# A nanobody on an excisionase-family DNA-binding domain: which side chains suit the site?

What is the target? It is a DNA-binding domain of the excisionase family, from Bacteroides.

Target sequence: MLMANIIVCDAKELQALVRAEVEAAVTAVLSAQNKQSQKRNVAPAYLGRNDAAELLRISLSTLGRLVQQGHLKCRKVGRRSLFLLSDLEKVVLTLNQ

What binds it? The binder is a nanobody, a single antibody domain that reaches its target mainly through three loops, CDR1, CDR2 and CDR3. Both chains are numbered sequentially.

Starting binder sequence: QVQLQESGGGLVQAGGSLRLSCAASGIDVRTSWVAWYRQTPGKQRERIAIIIRDGEANYVDSVKGRFTISRDDAKNTMYLQMNSLIPEDTAVYYCNLMYSENGRLHTFWGRGTQVTVSS

Computed backbone of the complex, before any changes:
Amino acid sequence: MLMANIIVCDAKELQALVRAEVEAAVTAVLSAQNKQSQKRNVAPAYLGRNDAAELLRISLSTLGRLVQQGHLKCRKVGRRSLFLLSDLEKVVLTLNQ
Amino acid sequence: QVQLQESGGGLVQAGGSLRLSCAASGIDVRTSWVAWYRQTPGKQRERIAIIIRDGEANYVDSVKGRFTISRDDAKNTMYLQMNSLIPEDTAVYYCNLMYSENGRLHTFWGRGTQVTVSS
């Protein structure tokens, strides 16, 4: 019998709790590393207007409407309109083609 | 150089199933957007399914629930499982692959495979 002032846990119950916490932490770390490894080969990238419209299978006027309505964000660099690939993928997944 | 080769088309009775395959070489399907298109005579080619780099897919309403796009990363091959086929599914089916490089979208097409659904 442990002479500790801890009233509630026996040794088996404490061991199980610690094991569960360790297993959860290991699982979380492995999951994070797997997600990080998958993303390492894909850098953030942009497409111009024509390529964005081609990826979405829409007209340039429809692309402009999506930007005007706030459904798609556009970044301006000089005269160029640039669209983040991840934003375009979200739109691809929601468009009825 | 990127090459796409479709296979698995043919003649099938209504209610039947087919599985189309598209083998890719010269590019990794994991880093690409992969889509299936179809075209009937006299109409424009229609994108019916797409799978994005993360593996999520979208479908046009006419095939949703019947068709499934997938990919096998180890074989560098993507698939279209076509179930509950109807005569309106008769078309040439094309594999399409797109990837982004240096701010430019690059697009590749297979030669197409005929699917014919008899009533």

How are the results obtained? Every structure and every outcome here is computed by a model, not measured in a laboratory.

What does the site look like? It combines greasy and charged patches. Target helices supply Asp51, Glu54, Leu55, Leu56, Leu85, Glu89, Val92 and Leu93, while target loops add Tyr46, Leu47, Arg57 and the tail around Asn96.

How does the starting binder sit there? In CDR1, Trp33 rests on target Leu55, Leu85 and Glu89 and hydrogen-bonds to Glu89. In CDR2, Arg53 forms a salt bridge with the same Glu89, Ile50 and Ile52 cover Val92 and Leu93, and Asn58 holds the backbone of the target's tail. In CDR3, Leu105 lies against Leu47, Asp51, Glu54 and Leu55. Framework residue Arg47 reaches the backbone of Leu55. This binder is the first reference; each trial is compared with the reference of the moment.

## CDR3 beside Tyr46, Asp51 and Glu54

Trial 1. What if two CDR3 positions become greasier, through the edits p.Gly103Leu and p.Thr107Ile?

Prediction: the pair is predicted to weaken binding, and the reference stays. Gly103 only grazes the target near Tyr46, and Thr107 only grazes Glu54. Leu103 settles on Tyr46 and Ile107 on Glu54, so contact grows while the ranking falls. One inference is that a greasy side chain at 107 suits charged Glu54 poorly, but the two edits are not separated.

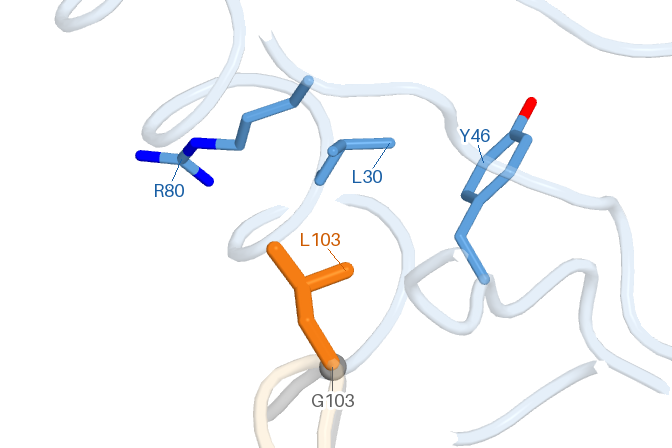
Close-up of p.Gly103Leu, with the old binder laid onto the new pose: old side chain gray, new one orange, and target residues, including Tyr46, blue. These views use one predicted model apiece and draw its polar contacts as dashes; the discussion ignores those that don't recur across predictions.

Trial 2. Can CDR3 take a long charged residue and a large aromatic one, as p.Leu105Arg and p.Thr107Tyr?

Prediction: computed binding goes down by a wide margin, and the reference is kept. Leu105 normally covers Leu47 and Leu55 as well as Asp51 and Glu54, and its backbone hydrogen-bonds to Asp51. The model settles on no reliable pose for the variant, so its new contacts cannot be read. A likely reason is that charged Arg105 replaces a greasy side chain beside two target leucines.

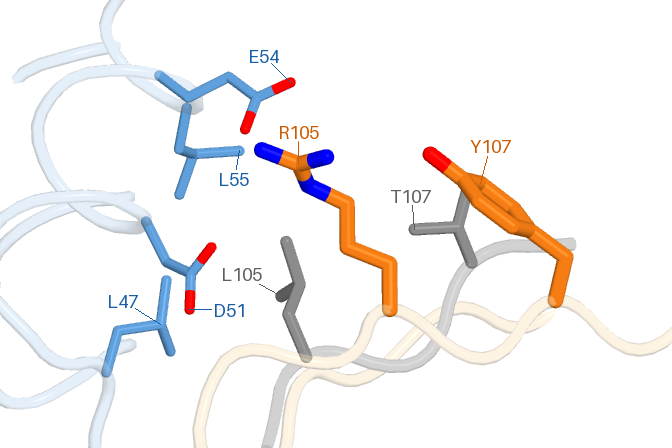
Close-up of p.Leu105Arg and p.Thr107Tyr, with target residues Leu47, Asp51, Glu54 and Leu55.

Trial 3. What follows when p.Ser100Val joins p.Gly103Leu?

Prediction: the predicted effect is negative, and the reference does not change. Ser100 makes only light contact around Leu47 and Leu85, whereas Val100 sits firmly on both. Leu103 again lies on Tyr46. These contacts look favorable and do not explain the loss. Leu103 is common to this trial and the first, which casts some doubt on it without proving it responsible.

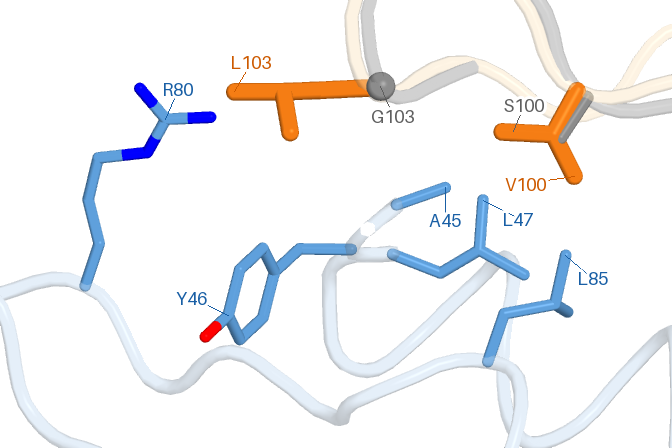
Close-up of p.Gly103Leu and p.Ser100Val, with target residues Tyr46, Leu47 and Leu85 among those drawn.

Trial 4. Does a different positive residue fare otherwise, in the edits p.Leu105Lys and p.Thr107His?

Prediction: the variant is far inferior by the score, so the reference carries on. As with Arg105, the model finds no pose it can trust, and the fate of the Leu105 contacts is unknown. The same inference fits: charged Lys105 is a poor substitute for a greasy residue facing Leu47 and Leu55. His107 changes too, so the blame cannot be assigned.

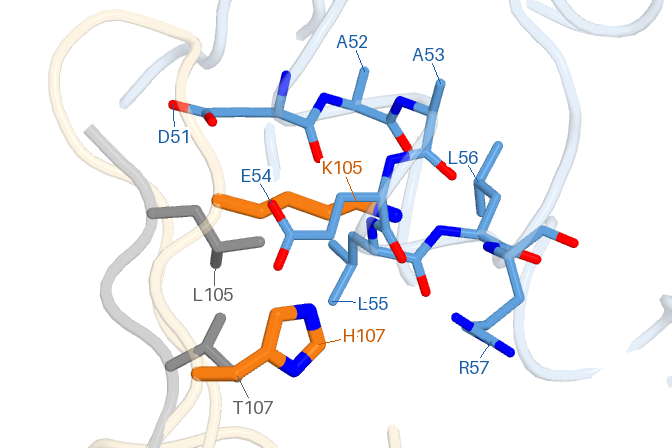
Close-up of p.Leu105Lys and p.Thr107His, with the variant laid onto the earlier design's pose, near target residues Asp51, Glu54 and Leu55.

## Arg53 of CDR2, with CDR3 alongside

Trial 5. What happens when two side chains are cut back to glycine, by p.Arg53Gly and p.Ser100Gly?

Prediction: predicted affinity decreases sharply, and the reference remains. In the reference, Arg53 rests on Leu85 and pairs its positive charge with Glu89; Ser100 contributes only light contact. No dependable pose emerges for the variant. A reasonable inference is that Gly53, having no charged side chain, cannot replace the salt bridge, though Gly100 may also contribute.

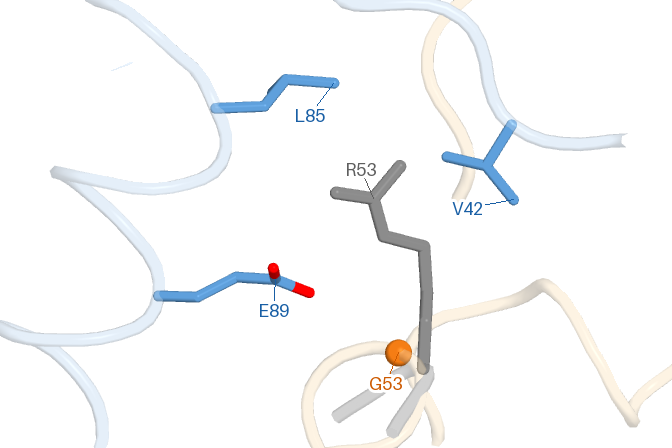
Close-up of p.Arg53Gly, with the variant laid onto the earlier design's pose, near target residues Val42, Leu85 and Glu89.

Trial 6. How does position 103 respond to a small polar side chain, with p.Gly103Asn as the only edit?

Prediction: the score barely moves, leaving the reference in place. Asn103 rests on Tyr46, where Gly103 only brushed the surface. That added contact brings no clear predicted benefit, and the contact list does not say why. Since this edit stands alone, it does show that position 103 tolerates asparagine in this reference.

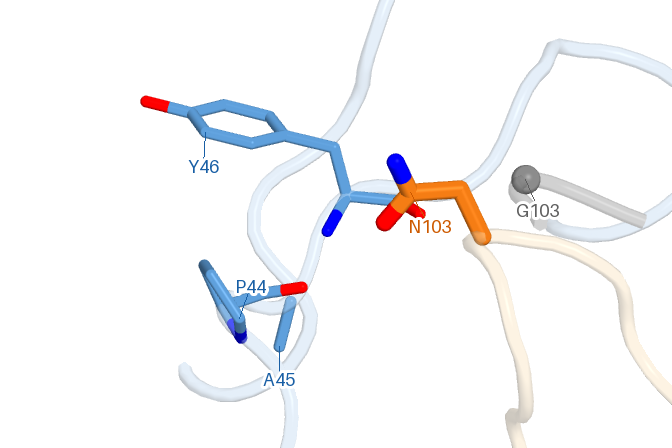
Close-up of p.Gly103Asn, with target residues Pro44, Ala45 and Tyr46.

Trial 7. Could greasy and aromatic bulk serve here, through p.Arg53Ile and p.Gly103Tyr?

Prediction: these edits are predicted to weaken binding greatly, and the reference holds. Tyr103 gains contact with Tyr46 and Leu82. Ile53, however, merely grazes Glu89, and the salt bridge is gone. The inference is one of charge: isoleucine cannot pair with a glutamate as arginine does. Whether Tyr103 helps or harms stays hidden, because both edits arrive together.

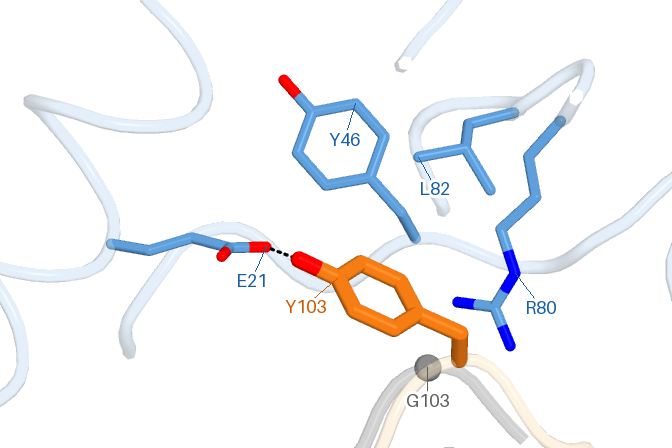
Close-up of p.Gly103Tyr, with the old binder laid onto the new pose, near target residues Glu21, Tyr46, Arg80 and Leu82.

Trial 8. What if the positive charge leaves position 53 and another appears in CDR3, as p.Arg53Phe and p.Ser100Lys?

Prediction: by the score, this variant is much inferior, and the reference is unchanged. The model offers no trustworthy pose, so nothing can be said about where Phe53 or Lys100 goes. Phe53 is uncharged, which again removes the partner of Glu89; that is the likeliest reason, but Lys100 beside Leu47 and Leu85 could matter as well.

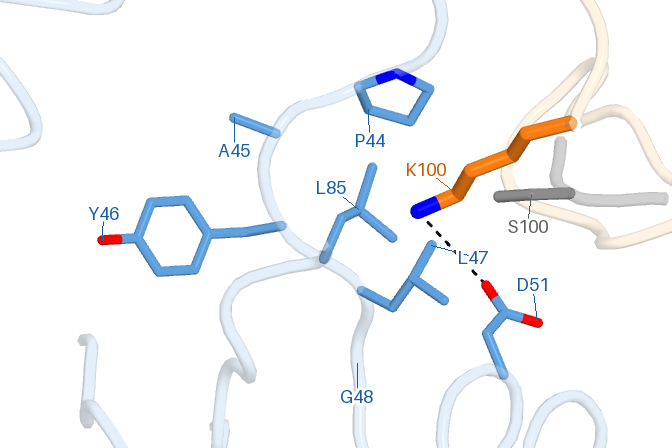
Close-up of p.Ser100Lys, with target residues Tyr46, Leu47, Asp51 and Leu85 among those drawn.

## CDR2 beside Leu93, and Arg104 of CDR3

Trial 9. What does reversing a charge in CDR2 do, with p.Glu56Arg alone?

Prediction: computed binding goes up, and Arg56 enters the new reference. Both Glu56 and Arg56 lie against Leu93, so the direct contact is little altered. Nearby, Ile52 now also covers Val92, and the backbone of Arg53 hydrogen-bonds to Glu89. A cautious inference is that a positive residue suits a site with acidic residues such as Glu89 better than a negative one, although Arg56 forms no salt bridge in the model.

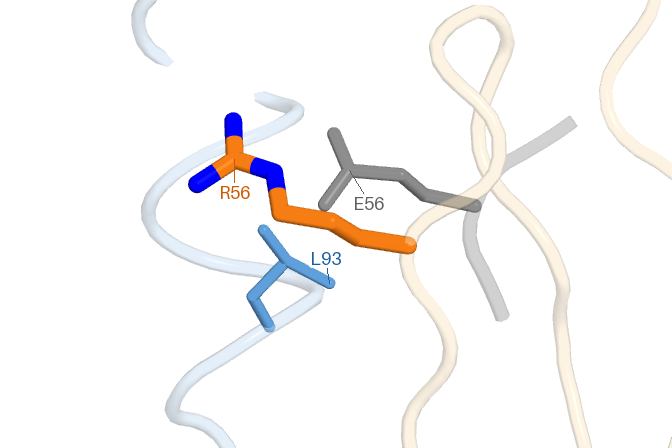
Close-up of p.Glu56Arg, with target residue Leu93.

Trial 10. Can the new reference do with less positive charge in CDR2, through p.Arg53His and p.Arg56Met?

Prediction: the predicted effect is strongly negative, and the reference keeps both arginines. His53 still hydrogen-bonds to Glu89 and rests on it, but the salt bridge, the backbone hydrogen bond and the contact with Leu85 disappear. Met56 stays on Leu93, while Ile52 loses Val92. Histidine is usually less charged than arginine, which may explain part of the drop; the share due to Met56 is unknown.

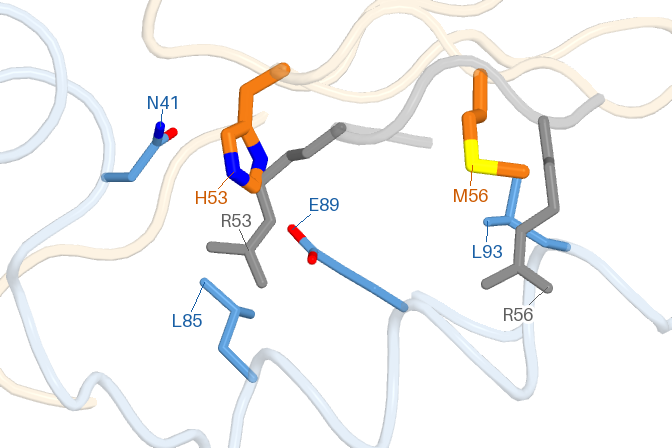
Close-up of p.Arg53His and p.Arg56Met, with target residues Asn41, Leu85, Glu89 and Leu93.

Trial 11. What if one arginine leaves CDR2 and another leaves CDR3, as p.Arg56Val and p.Arg104Gly?

Prediction: predicted affinity decreases by a large step, so neither edit is kept. Arg104 makes a salt bridge with Asp51 in the reference; Gly104 only skims Leu47 and Asp51. Val56 still touches Leu93. Elsewhere, Ile52 loses Val92 and Ser100 loses Leu85, while the backbone of Arg45 gains a hydrogen bond to Arg57. The lost charge pairing with Asp51 is a plausible reason, not an isolated one.

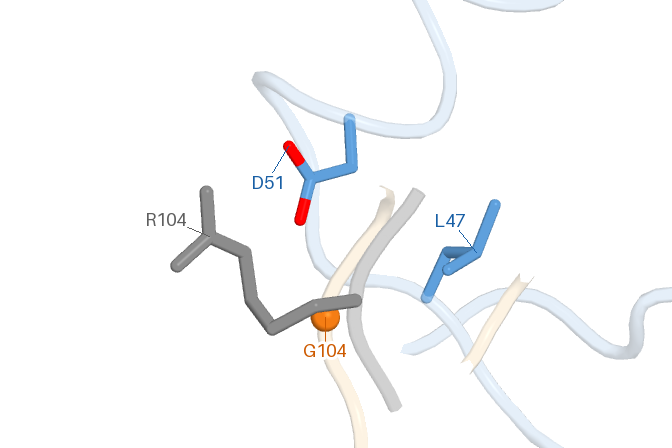
Close-up of p.Arg104Gly, with target residues Leu47 and Asp51.

## CDR1 beside Glu89, and the length of CDR3

Trial 12. Is one aromatic residue as good as another in CDR1, where the single edit is p.Trp33Tyr?

Prediction: there is no clear change in computed binding, and the reference retains Trp33. Tyr33 repeats its predecessor's contacts, resting on Leu55, Leu85 and Glu89 and hydrogen-bonding to Glu89. The backbone hydrogen bond from Arg53 to Glu89 is lost. The near tie fits simple chemistry: both side chains are aromatic and both can hydrogen-bond.

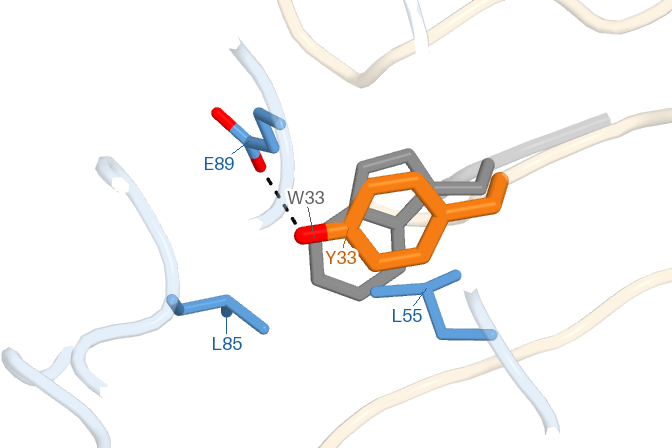
Close-up of p.Trp33Tyr, with target residues Leu55, Leu85 and Glu89.

Trial 13. How does CDR3 fare with p.Glu101Val and p.Leu105Thr?

Prediction: the variant is inferior by the score, and the reference stands. Glu101 and Val101 both lack a steady target contact. Thr105 keeps the backbone hydrogen bond to Asp51 and its side chain adds one to the backbone of Asp51, yet it loses Leu47. The pose also shifts: Trp33 gains greasy neighbors, while Arg47 loses its hold on Leu55 and Arg57. Threonine's smaller greasy surface may be the cost, though the edits are not separated.

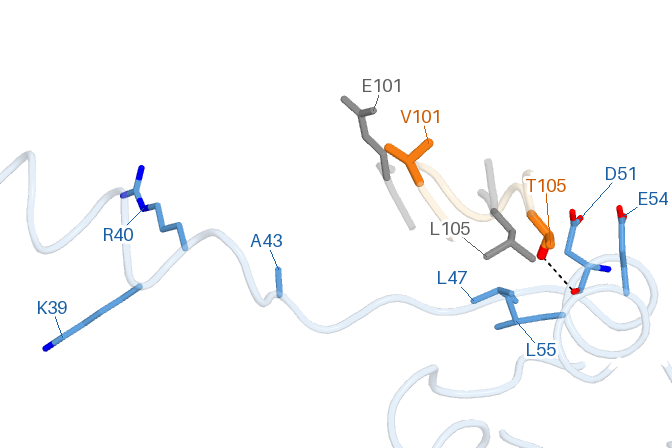
Close-up of p.Leu105Thr and p.Glu101Val, with target residues Leu47, Asp51, Glu54 and Leu55 among those drawn.

Trial 14. Does it matter what occupies position 99 of CDR3, when p.Tyr99His is the only edit?

Prediction: the score stays about level, and the reference keeps Tyr99. Neither Tyr99 nor His99 makes a steady contact with the target, and no other contact is seen to change. The simplest inference is that a side chain without a partner on the target has little direct influence here.

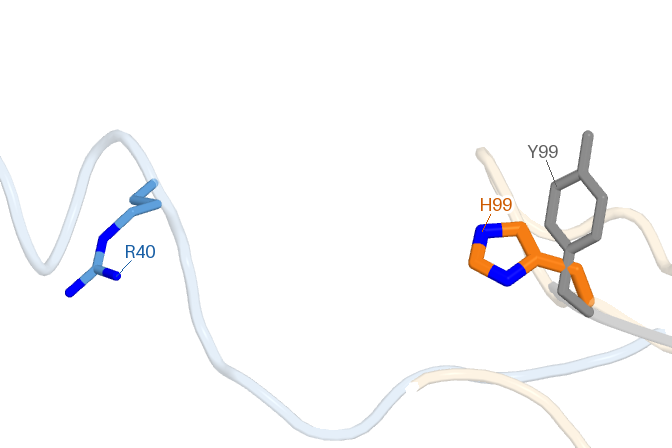
Close-up of p.Tyr99His, with target residue Arg40.

Trial 15. What becomes of the interface when p.Arg53Gly is joined by p.Arg104His?

Prediction: binding is predicted to weaken severely, and the reference retains both arginines. Gly53 barely meets Glu89, and His104 has only slight contact with Asp51, so both salt bridges vanish. Ile52 also loses Val92. Losing two charge pairs at once is a natural explanation, but the trial cannot say which matters more.

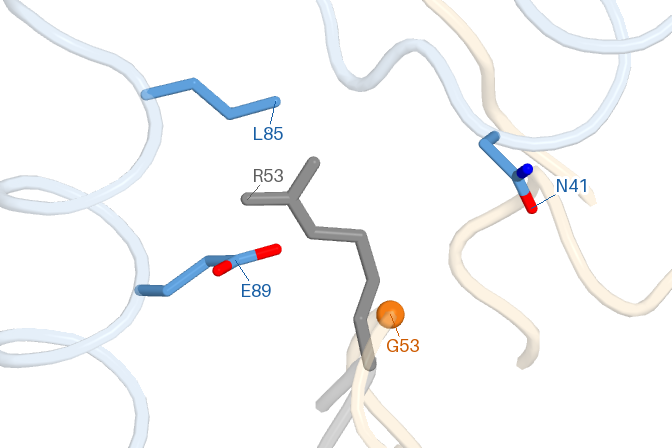
Close-up of p.Arg53Gly, with target residues Asn41, Leu85 and Glu89.

Trial 16. What does position 105 do with a polar side chain when p.Leu105Asn is made alone?

Prediction: computed binding goes down steeply, and Leu105 stays in the reference. The side chain of Asn105 hydrogen-bonds to the backbone of Asp51 and rests on that residue, but contact with Leu47, Glu54 and Leu55 is lost. Trp33 gains Leu88 and Val92, which does not compensate. Here the edit is isolated, and the inference is that a polar residue cannot replace leucine's greasy contact.

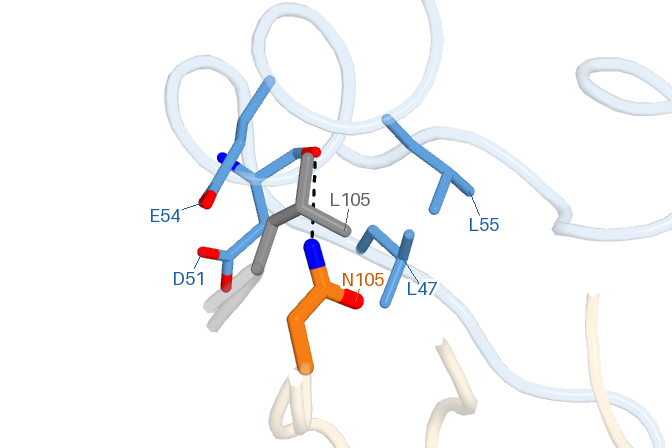
Close-up of p.Leu105Asn, with target residues Leu47, Asp51, Glu54 and Leu55.

## The two ends of the interface: CDR1 and the tip of CDR3

Trial 17. What if p.Trp33Tyr returns, now accompanied by p.Val34Leu?

Prediction: the pair is superior by the score, and Tyr33 and Leu34 both join Arg56 in the new reference. Tyr33 makes the same contacts as Trp33, and residue 34 touches the target in neither version. The pose shifts, and the backbone hydrogen bond from Arg53 to Glu89 disappears. Contacts therefore do not explain the gain. Tyr33 alone was neutral, so Leu34 may help indirectly, but it is never tested by itself.

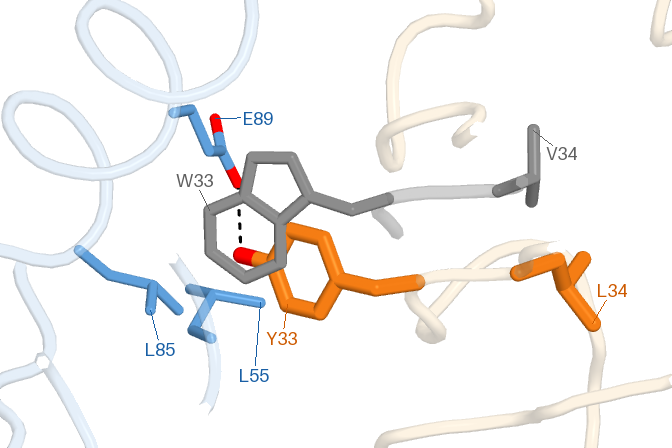
Close-up of p.Trp33Tyr and p.Val34Leu, with target residues Leu55, Leu85 and Glu89.

Trial 18. Can a larger greasy residue nearby support a polar one, in the edits p.Ser100Met and p.Leu105Asn?

Prediction: the predicted effect is negative and large, so the reference is retained. Met100 covers Leu47 and Leu55. Asn105 keeps the backbone hydrogen bond to Asp51, and its side chain bonds to the backbone of Asp51 and to Glu54. Its own contact with Leu47 and Leu55 is nevertheless gone. As in the single edit, hydrogen bonds seem not to repay the loss of leucine; the effect of Met100 is unresolved.

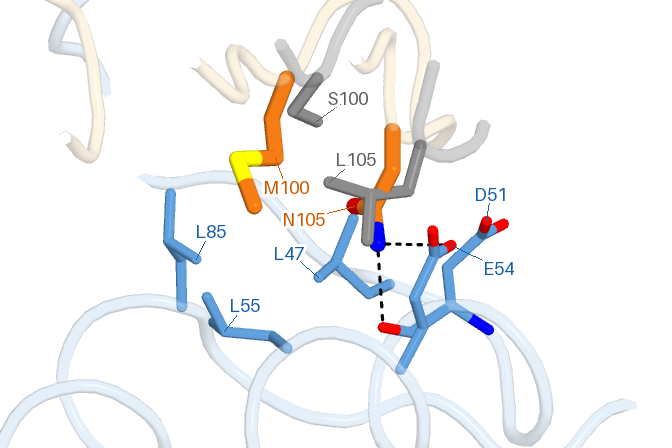
Close-up of p.Leu105Asn and p.Ser100Met, with target residues Leu47, Asp51, Glu54, Leu55 and Leu85.

Trial 19. How do p.Ser100Val and p.Gly103Asn behave as a pair?

Prediction: this combination is predicted to strengthen binding, and both edits enter the reference. Val100 rests on Leu47 and Leu85, which suits a small greasy side chain. Gly103's backbone bond to target Ser31 gives way to a side-chain bond from Asn103 to the backbone of Tyr46. Thr107 gains a hydrogen bond to Glu54, while Arg53 loses Leu85 and Leu105 loses Leu47. Asn103 was neutral alone in an earlier reference, and Val100 is never tried alone, so the credit stays shared.

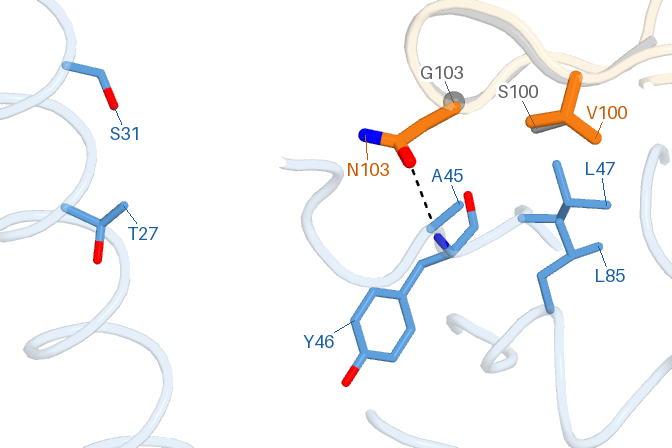
Close-up of p.Gly103Asn and p.Ser100Val, with target residues Ser31, Tyr46, Leu47 and Leu85 among those drawn.

## The complete interface

Which design ranks best overall? It is the last reference, carrying p.Trp33Tyr, p.Val34Leu, p.Glu56Arg, p.Ser100Val and p.Gly103Asn. Its predicted affinity is far above that of the starting binder, and the model is confident of the interface. Whether it binds in reality is unknown.

Final binder sequence: QVQLQESGGGLVQAGGSLRLSCAASGIDVRTSYLAWYRQTPGKQRERIAIIIRDGRANYVDSVKGRFTISRDDAKNTMYLQMNSLIPEDTAVYYCNLMYVENNRLHTFWGRGTQVTVSS

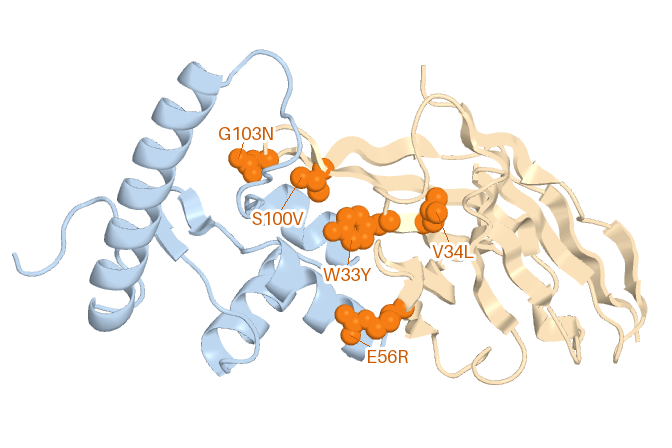
The whole final complex, target pale blue and binder pale orange, with the side chains that differ from the start shown as orange spheres.

## What this target wants from a binder

Where does the binder need grease? The predictions most clearly favor leucine at 105, against Leu55 and beside Asp51. Asparagine alone costs a great deal, and arginine, lysine and threonine also lose in combinations. At 100, valine can cover Leu47 and Leu85, but it wins only with Asn103 and loses with Leu103.

Where does it need positive charge? Arg53 faces Glu89 and Arg104 faces Asp51. Every replacement tried at either position ranks far worse, though always alongside another edit, so the case is strong but not isolated. At 56, beside Leu93, arginine beats glutamate in a clean comparison; methionine and valine appear only in losing pairs.

Where does it need an aromatic or polar residue? At 33, tyrosine and tryptophan serve about equally against Leu55, Leu85 and Glu89. At 103, asparagine is tolerated near Tyr46, while leucine and tyrosine appear only in losing combinations. Thr107 can hydrogen-bond to Glu54, and its replacements have likewise only been seen in pairs that lose.

What remains open? Leu34 may help without touching the target. Ile50, Ile52, Asn58, Arg47 and Asp61 hold much of the remaining surface, but they are never varied, so their value is inferred from contacts alone.

What should be avoided? The predictions advise against polar or charged residues at 105 and against giving up the arginines at 53 and 104. They also warn against counting contacts as proof: Leu103 gains contact in both its trials, and both rank worse.